The starting design is a 72-residue minibinder of four helices, and its target is the carrier domain of mouse mitochondrial acyl carrier protein.

Target sequence: DGIKDRVLYVLKLYDKIDPEKLSVNSHFMKDLGLDSLDQVEIIMAMEDEFGFEIPDIDAEKLMCPQEIVDYIADKK

Starting design: PREEARRMAEEILSAIEGYGPFMVNALREKFEEIARTGSREPIEDAERFLRKYAPMLREMIDEYSFWARRLQ

This is the structural model for those sequences.
């Protein structure tokens, strides 16, 4: 319920992401050209937006917006 | 410059070990990229990240930057 819109909104604020390339299935590394440090920063931004922590073991596996959406939906 | 940058990077990684392996490993990879390339962009990436999330390490970050920028 609105999780997808909030995830995409946060990602559109990340200055290294070209909004023209951003979709729910855009792979952070392969499609958007981001690296592991970018992934860390994105996950931290999601924690701030949604108000809970994502354990490292889970965070490492979240490679596209849809995976983040599914993770957050599962935890709520 | 290379050895000094390497030592400072390890000190920084040690200082942030408590943040967890996700952050530590990502930053280690960035430091390794800097060592391989000597490029300005990954140095700036590391500086911005560390100044934002580990501002208490300012002196260590500045010292790392000094040596890293001399890698050409």
């Amino acid at each position: 319920d609105g999780i997808k819109d909030r995830v995409l909104y946060v990602l559109k604020l990340y200055d290294k992401i070209d909004p023209e390339k951003l979709s729910v299935n855009s792979h952070f590394m392969k499609d958007l050209g981001l690296d592991s440090l970018d992934q860390v920063e994105i996950i931290m931004a999601m924690e701030d937006e949604f108000g809970f922590e994502i354990p490292d073991i889970d965070a490492e596996k979240l490679m596209c917006p849809q995976e983040i959406v599914d993770y957050i939906a599962d935890k709520k | 410059p290379r050895e000094e940058a390497r030592r400072m990077a390890e000190e920084i990684l040690s200082a942030i070990e408590g943040y967890g392996p996700f952050m530590v490993n990502a930053l280690r990879e960035k430091f390794e990229e800097i060592a391989r390339t000597g490029s300005r962009e990954p140095i700036e990436d590391a500086e911005r990240f560390l100044r934002k999330y580990a501002p208490m390490l300012r002196e260590m970050i500045d010292e790392y930057s000094f040596w890293a920028r001399r890698l050409q």

The binder rests on the target through helices 2 and 3. On helix 2, F22 nestles among target Q39, V40, I43, D56, A59 and E60. Binder M23, A26, L27, F49 and Y53 cover a hydrophobic strip formed by target L37, V40 and M44. Around it, binder K30, D45 and K52 form salt bridges with target D35, K16 and E41, respectively.

All structures and effects here are computed, and none is confirmed by experiment. Each step mutates the baseline, the best design so far, and every mutation is in the binder.

## Step 1: F22R

Following F22R, the target is predicted to be bound about as well as by the baseline. Arginine loses the ring's contact with target I43, but hydrogen-bonds to target Q39 and forms a salt bridge with target D56. Elsewhere, binder K52 loses its salt bridge. Gains and losses may cancel, and F22 stays.

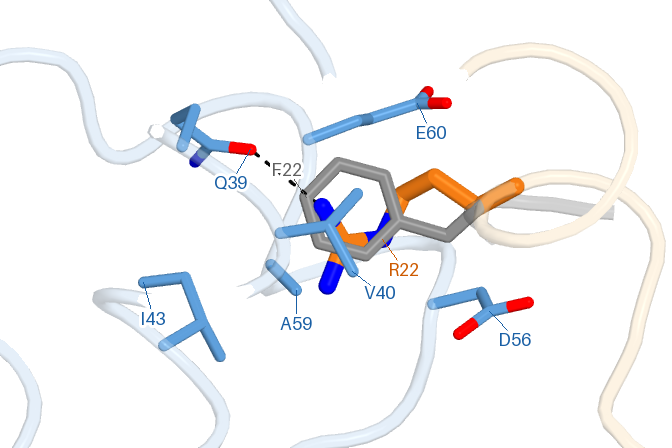
F22R is shown with the old side chain gray, the new one orange, and target Q39, V40, I43, D56, A59 and E60 blue. These views use one predicted model apiece and draw its polar contacts as dashes; the text goes by what most predictions agree on, which may be fewer bonds.

## Step 2: G20R and K30I

Given G20R and K30I, the binder will likely bind much as before. In a loop, R20 reaches target E47, E53 and D56 with new salt bridges, while I30 keeps the packing on target L37 but gives up the bridge to target D35. One change may offset the other, and neither is kept.

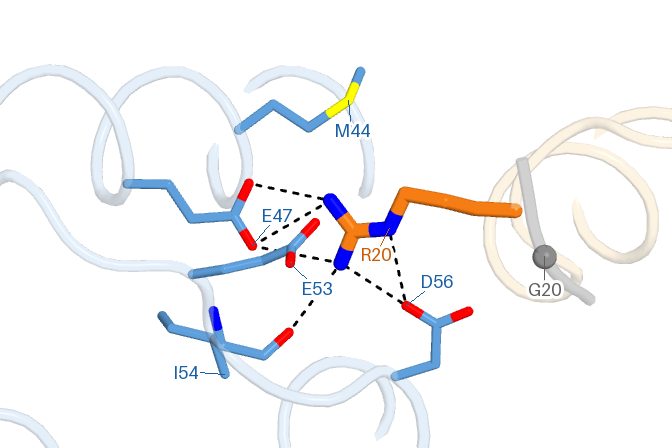
G20R appears with target M44, E47, E53, I54 and D56.

## Step 3: A26S and K30G

Modelled with the target, the A26S and K30G variant is seemingly a far weaker binder. Both original residues lie against target L37, and K30 also pairs with target D35. The variant has no reliable placement, perhaps because it sheds nonpolar surface and a charge pair while glycine loosens helix 2.

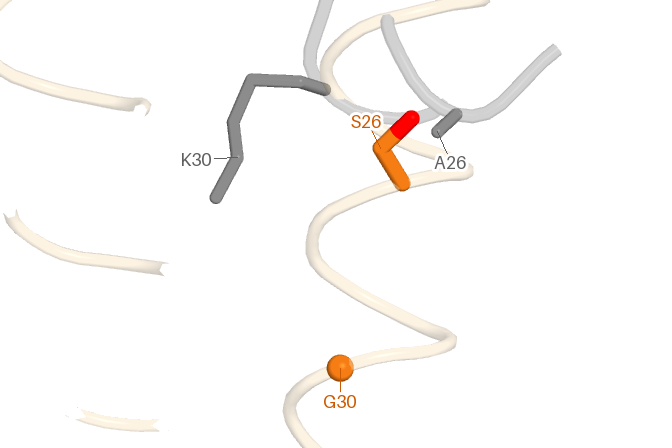
A26S and K30G are shown with the old binder laid onto the new pose.

## Step 4: M23I, V24A, D45E and Y53M

With M23I, V24A, D45E and Y53M, predicted binding worsens. I23 loses methionine's contact with target M44, and M53 keeps its own contact there but leaves target E41. E45 preserves the bridge to target K16, and position 24 stays off the interface. Thinner packing is a plausible cause, though no mutation is isolated.

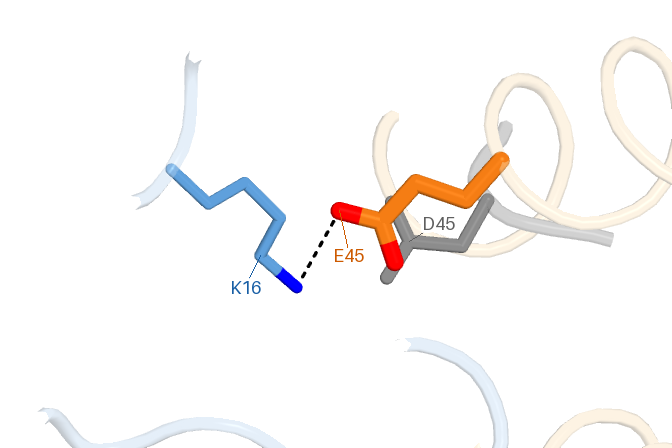
D45E is drawn beside target K16.

## Step 5: Y53H

Consider Y53H: computed affinity is slightly raised. Like tyrosine, histidine rests against target E41 and M44, and it adds a hydrogen bond to that glutamate. The smaller ring seems to position a donor for the carboxylate without sacrificing packing. Y53H joins the baseline.

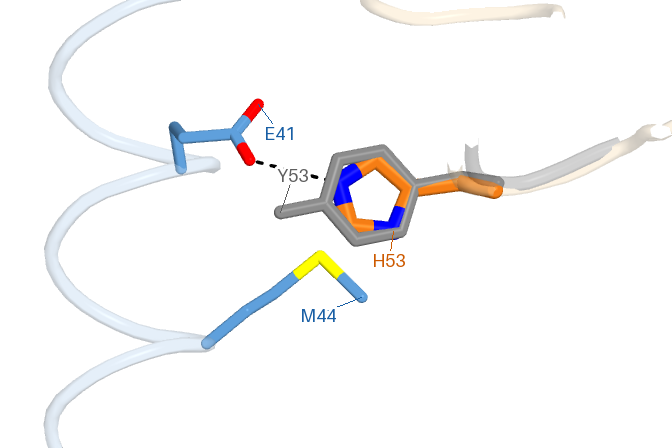
Y53H is shown with target E41 and M44.

## Step 6: G18P and E41R

G18P and E41R appear to leave modelled binding about the same. Neither binder position holds a contact with the target, before or after. Binder F49 gains some packing while M23 and H53 lose some, and the baseline stands.

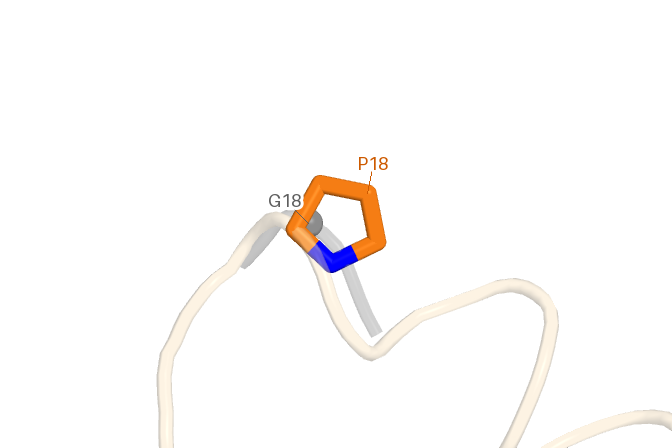
G18P is seen in close-up.

## Step 7: S14R and S65M

After S14R and S65M, the target is expected to be held about as tightly as before. These sites, on helices 1 and 4, stay out of steady contact even with longer side chains, which may be why they matter little. Both serines remain.

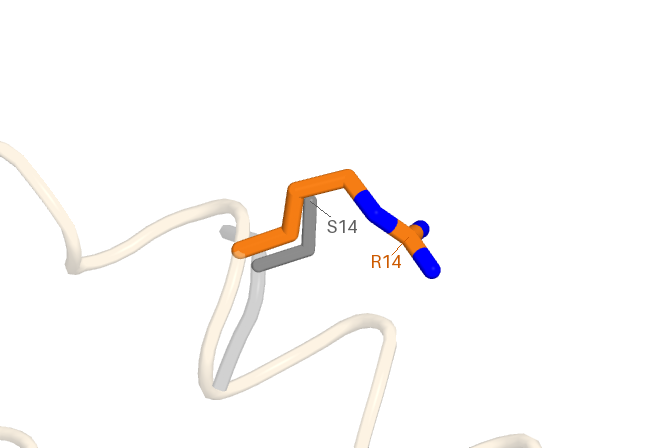
S14R is shown with no target residue near enough to draw.

## Step 8: F22K, D45E, H53M and A54F

If the binder receives F22K, D45E, H53M and A54F, it is predicted to bind far worse. No dependable pose emerges. Removing both the F22 ring and the H53 hydrogen bond to target E41 could weaken two anchors at once, but the four mutations cannot be separated.

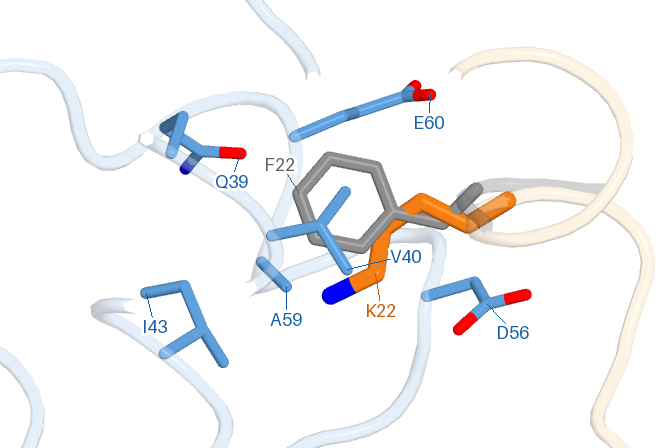
F22K appears with target Q39, V40, I43, D56, A59 and E60.

## Step 9: E3G, E11I, A35I and D45E

The variant carrying E3G, E11I, A35I and D45E is modelled as a slightly stronger binder. The first three sites make no lasting target contact. E45, like the aspartate before it, pairs with target K16 and lies near the like charge of target D35. Binder R48 no longer sits close to target K16, which might ease repulsion, though that also happens in steps with no gain. The cause is unclear, and all four mutations are carried forward.

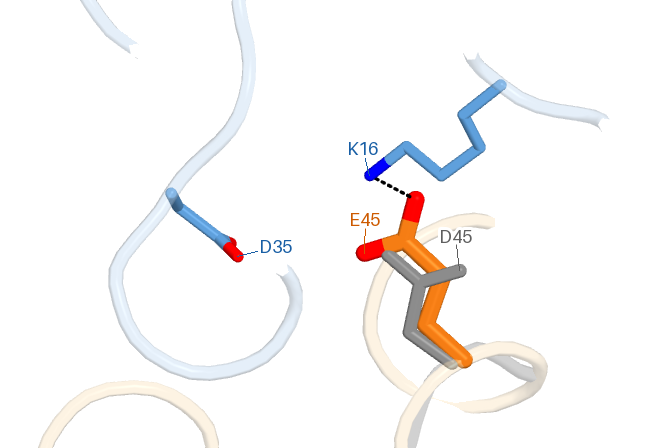
D45E is shown with target K16 and D35.

## Step 10: E44D and L71I

With E44D and L71I, predicted binding holds. Both are conservative swaps outside the interface. Binder H53 loses its packing against target E41 at no evident cost, and neither mutation is adopted.

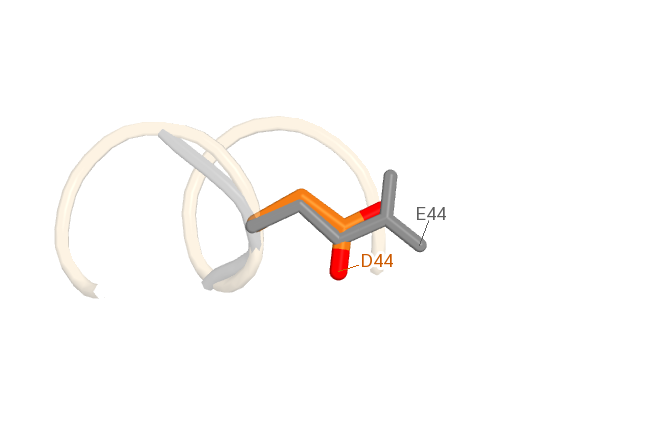
E44D is seen in close-up.

## Step 11: S65M

Take S65M alone: expected affinity is essentially unchanged. As in step 7, neither serine nor methionine engages the target from helix 4, so the baseline keeps S65.

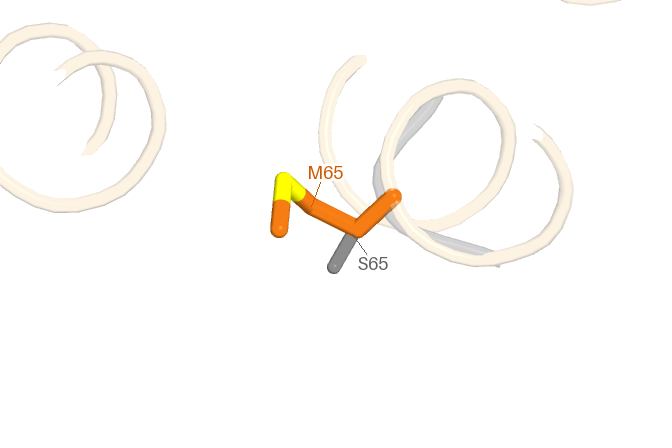
S65M is shown with no target residue within drawing range.

## Step 12: A54L and Y64F

A54L and Y64F appear to improve predicted binding. Neither site contacts the target steadily, but binder F49 now also presses against target M44. The more hydrophobic side chains may adjust the binder's internal packing, although that F49 contact also arises in steps without a gain and cannot alone explain this one. Both mutations enter the baseline.

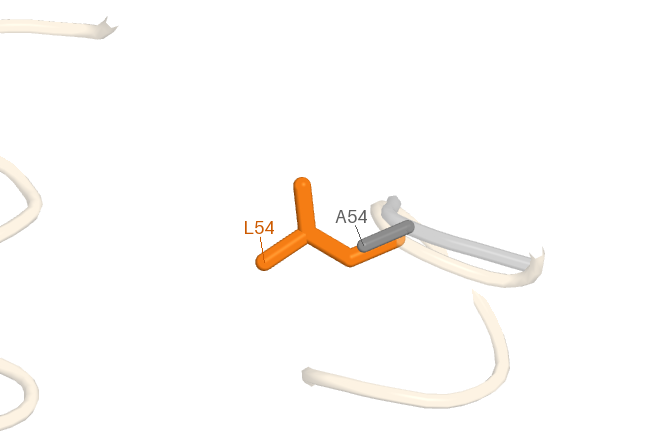
A54L is seen in close-up.

## Step 13: F22R and M23A

Following F22R and M23A, the target is predicted to be bound less well. R22 again trades target I43 for polar bonds to target Q39 and D56. A23 only grazes target V40, where methionine covers target V40 and M44, and binder F49 also slips off that valine. Since F22R alone is neutral on the starting design, the shortened side chain at 23 is the likelier cause.

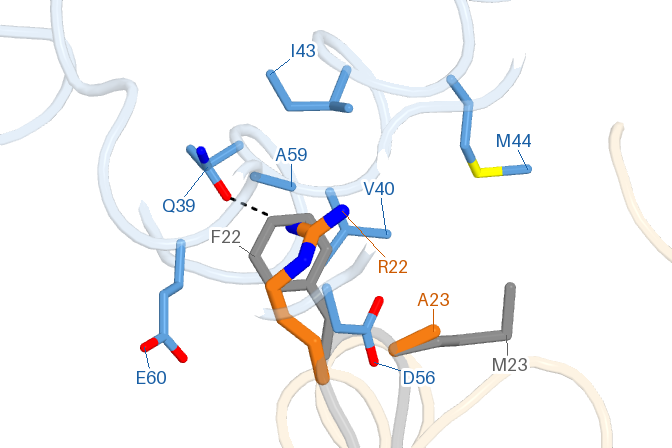
F22R and M23A appear with target Q39, V40, I43, M44, D56, A59 and E60.

## Step 14: H53D

Given H53D, the binder is expected to bind far worse. Histidine hydrogen-bonds to target E41 and leans on target M44, whereas the variant cannot be placed with confidence. Aspartate would face that glutamate with a like charge and offer little packing surface, which probably accounts for the drop.

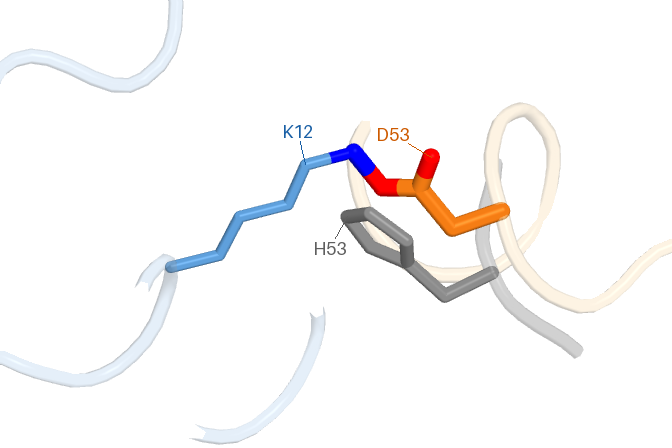
H53D is shown with target K12, the old binder laid onto the new pose.

## Step 15: L13F, P21R, H53M and W67Y

Modelled in complex, the L13F, P21R, H53M and W67Y variant seems a far weaker binder. Its pose is uncertain. Of the replaced residues, only H53 makes substantial target contact, while P21 just brushes target D56. Losing the histidine may contribute, as may changes within the binder's fold.

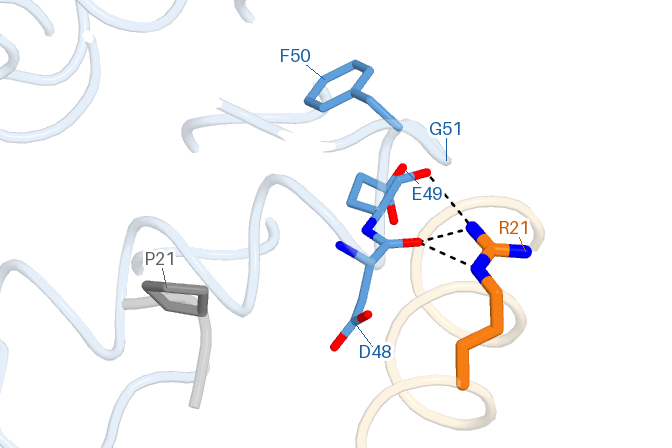
P21R is shown with target D48, E49, F50 and G51, the old binder overlaid on the new pose.

## Step 16: I11E, F22L, M23K and H53M

With I11E, F22L, M23K and H53M, computed binding worsens sharply. Position 11 stays off the interface, but L22 no longer reaches target Q39 or I43. K23 gains a bridge to target D56 while leaving target V40. Binder M53 and K52 both let go of target E41, and binder L27 of target L37. The added charge pairs, including binder R48 with target D15, apparently cannot repay these losses.

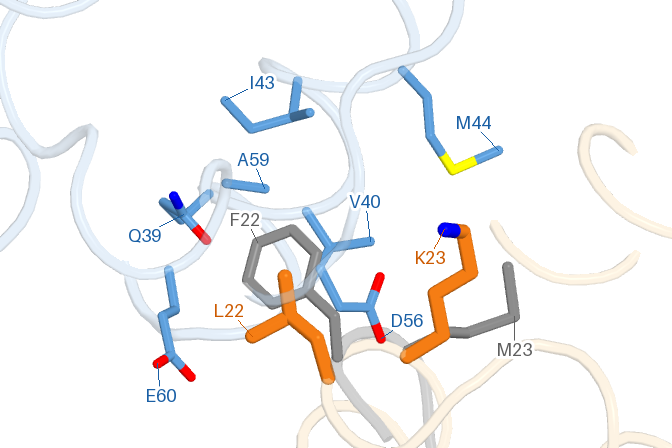
F22L and M23K appear with target Q39, V40, I43, M44, D56, A59 and E60.

## Step 17: F22R, M23A, L27A and A46L

Consider F22R, M23A, L27A and A46L: predicted affinity is greatly lowered. R22 and A23 behave as in step 13. In addition, A27 nearly loses target L37, which L46 only skims. The larger drop suggests a cost to uncovering more of the hydrophobic strip, though A46L may share the blame.

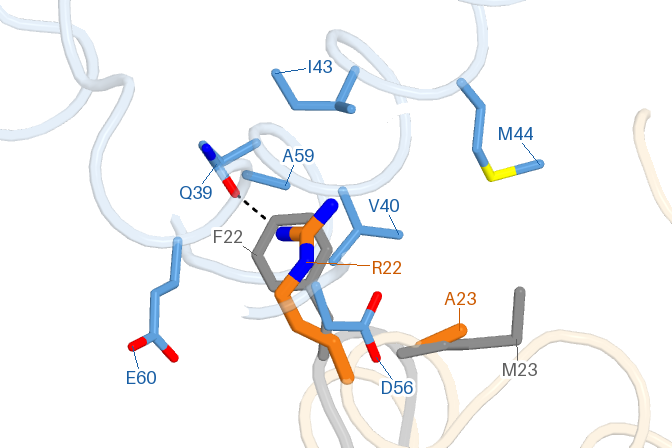
F22R and M23A are drawn among target Q39, V40, I43, M44, D56, A59 and E60.

## Step 18: G20Y, P21R, L27A and H53M

G20Y, P21R, L27A and H53M appear to impair modelled binding severely. The complex has no trustworthy arrangement, so only the old contacts offer clues. Binder L27 covers target L37 and binder H53 bonds to target E41, while G20 and P21 may shape the entry into helix 2.

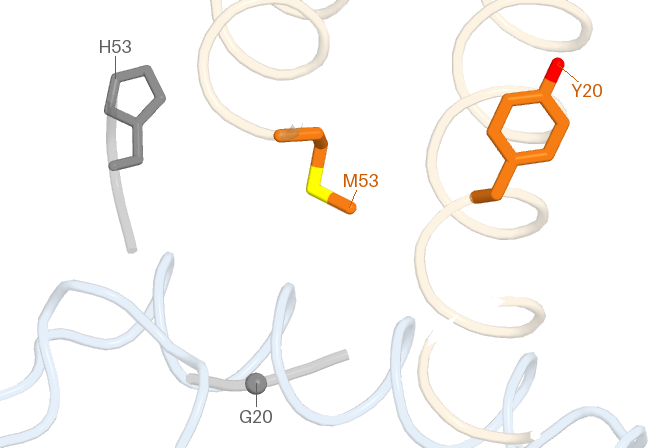
H53M and G20Y are shown with the old binder laid onto the new pose.

## Step 19: E45A

After E45A, the target is expected to be bound about as well as by the baseline. Alanine gives up the salt bridge to target K16 but also removes a like charge near target D35. Attraction and repulsion may roughly balance here, and E45 stays.

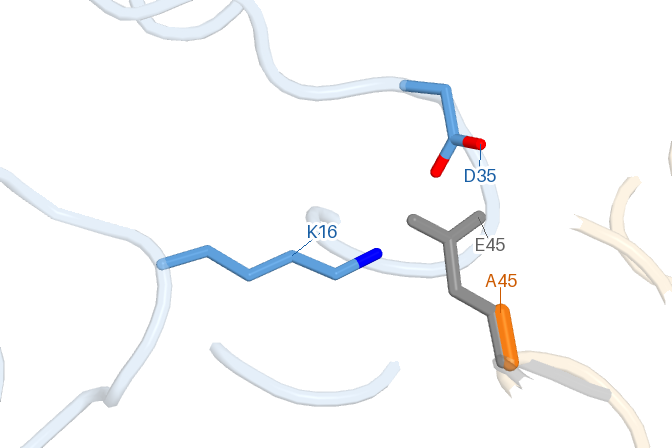
E45A is shown with target K16 and D35.

## The resulting design

The best design is the baseline from step 12, carrying E3G, E11I, A35I, D45E, Y53H, A54L and Y64F. It is predicted to bind far better than the start, with a confidently modelled interface.

Final sequence: PRGEARRMAEIILSAIEGYGPFMVNALREKFEEIIRTGSREPIEEAERFLRKHLPMLREMIDEFSFWARRLQ

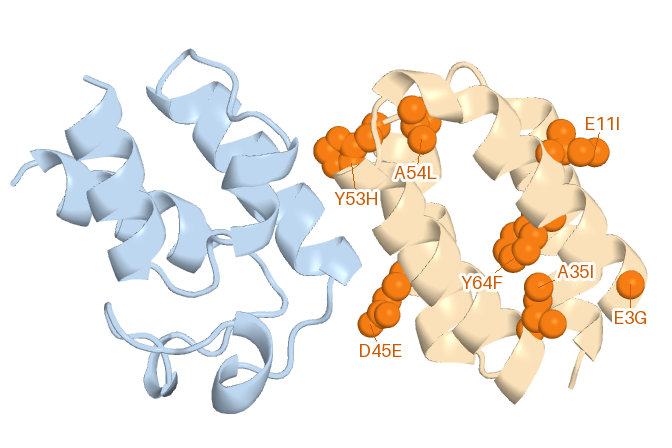
The final complex shows the target in pale blue and the binder in pale orange, with side chains that differ from the start as orange spheres.

## What this target wants

The predictions favor sizeable hydrophobic side chains over target L37, V40 and M44, supplied by binder M23, L27 and F49. At binder position 22, phenylalanine packs broadly, and arginine does about as well as a single change. At position 53, they favor histidine, a ring that both packs and hydrogen-bonds to target E41, slightly over tyrosine.

Binder E29, K30 and K52 supply polar contacts to target S36, D35 and E41, respectively. Extra salt bridges bring no clear predicted gain, and the one at binder position 45 is dispensable. Residues without direct contact can still help, as L54 and F64 do together.

Most clearly, the predictions disfavor aspartate at binder position 53. They also disfavor combinations that put methionine there, replace M23, trim L27, or pair S26 with G30, although none of those mutations is tested alone.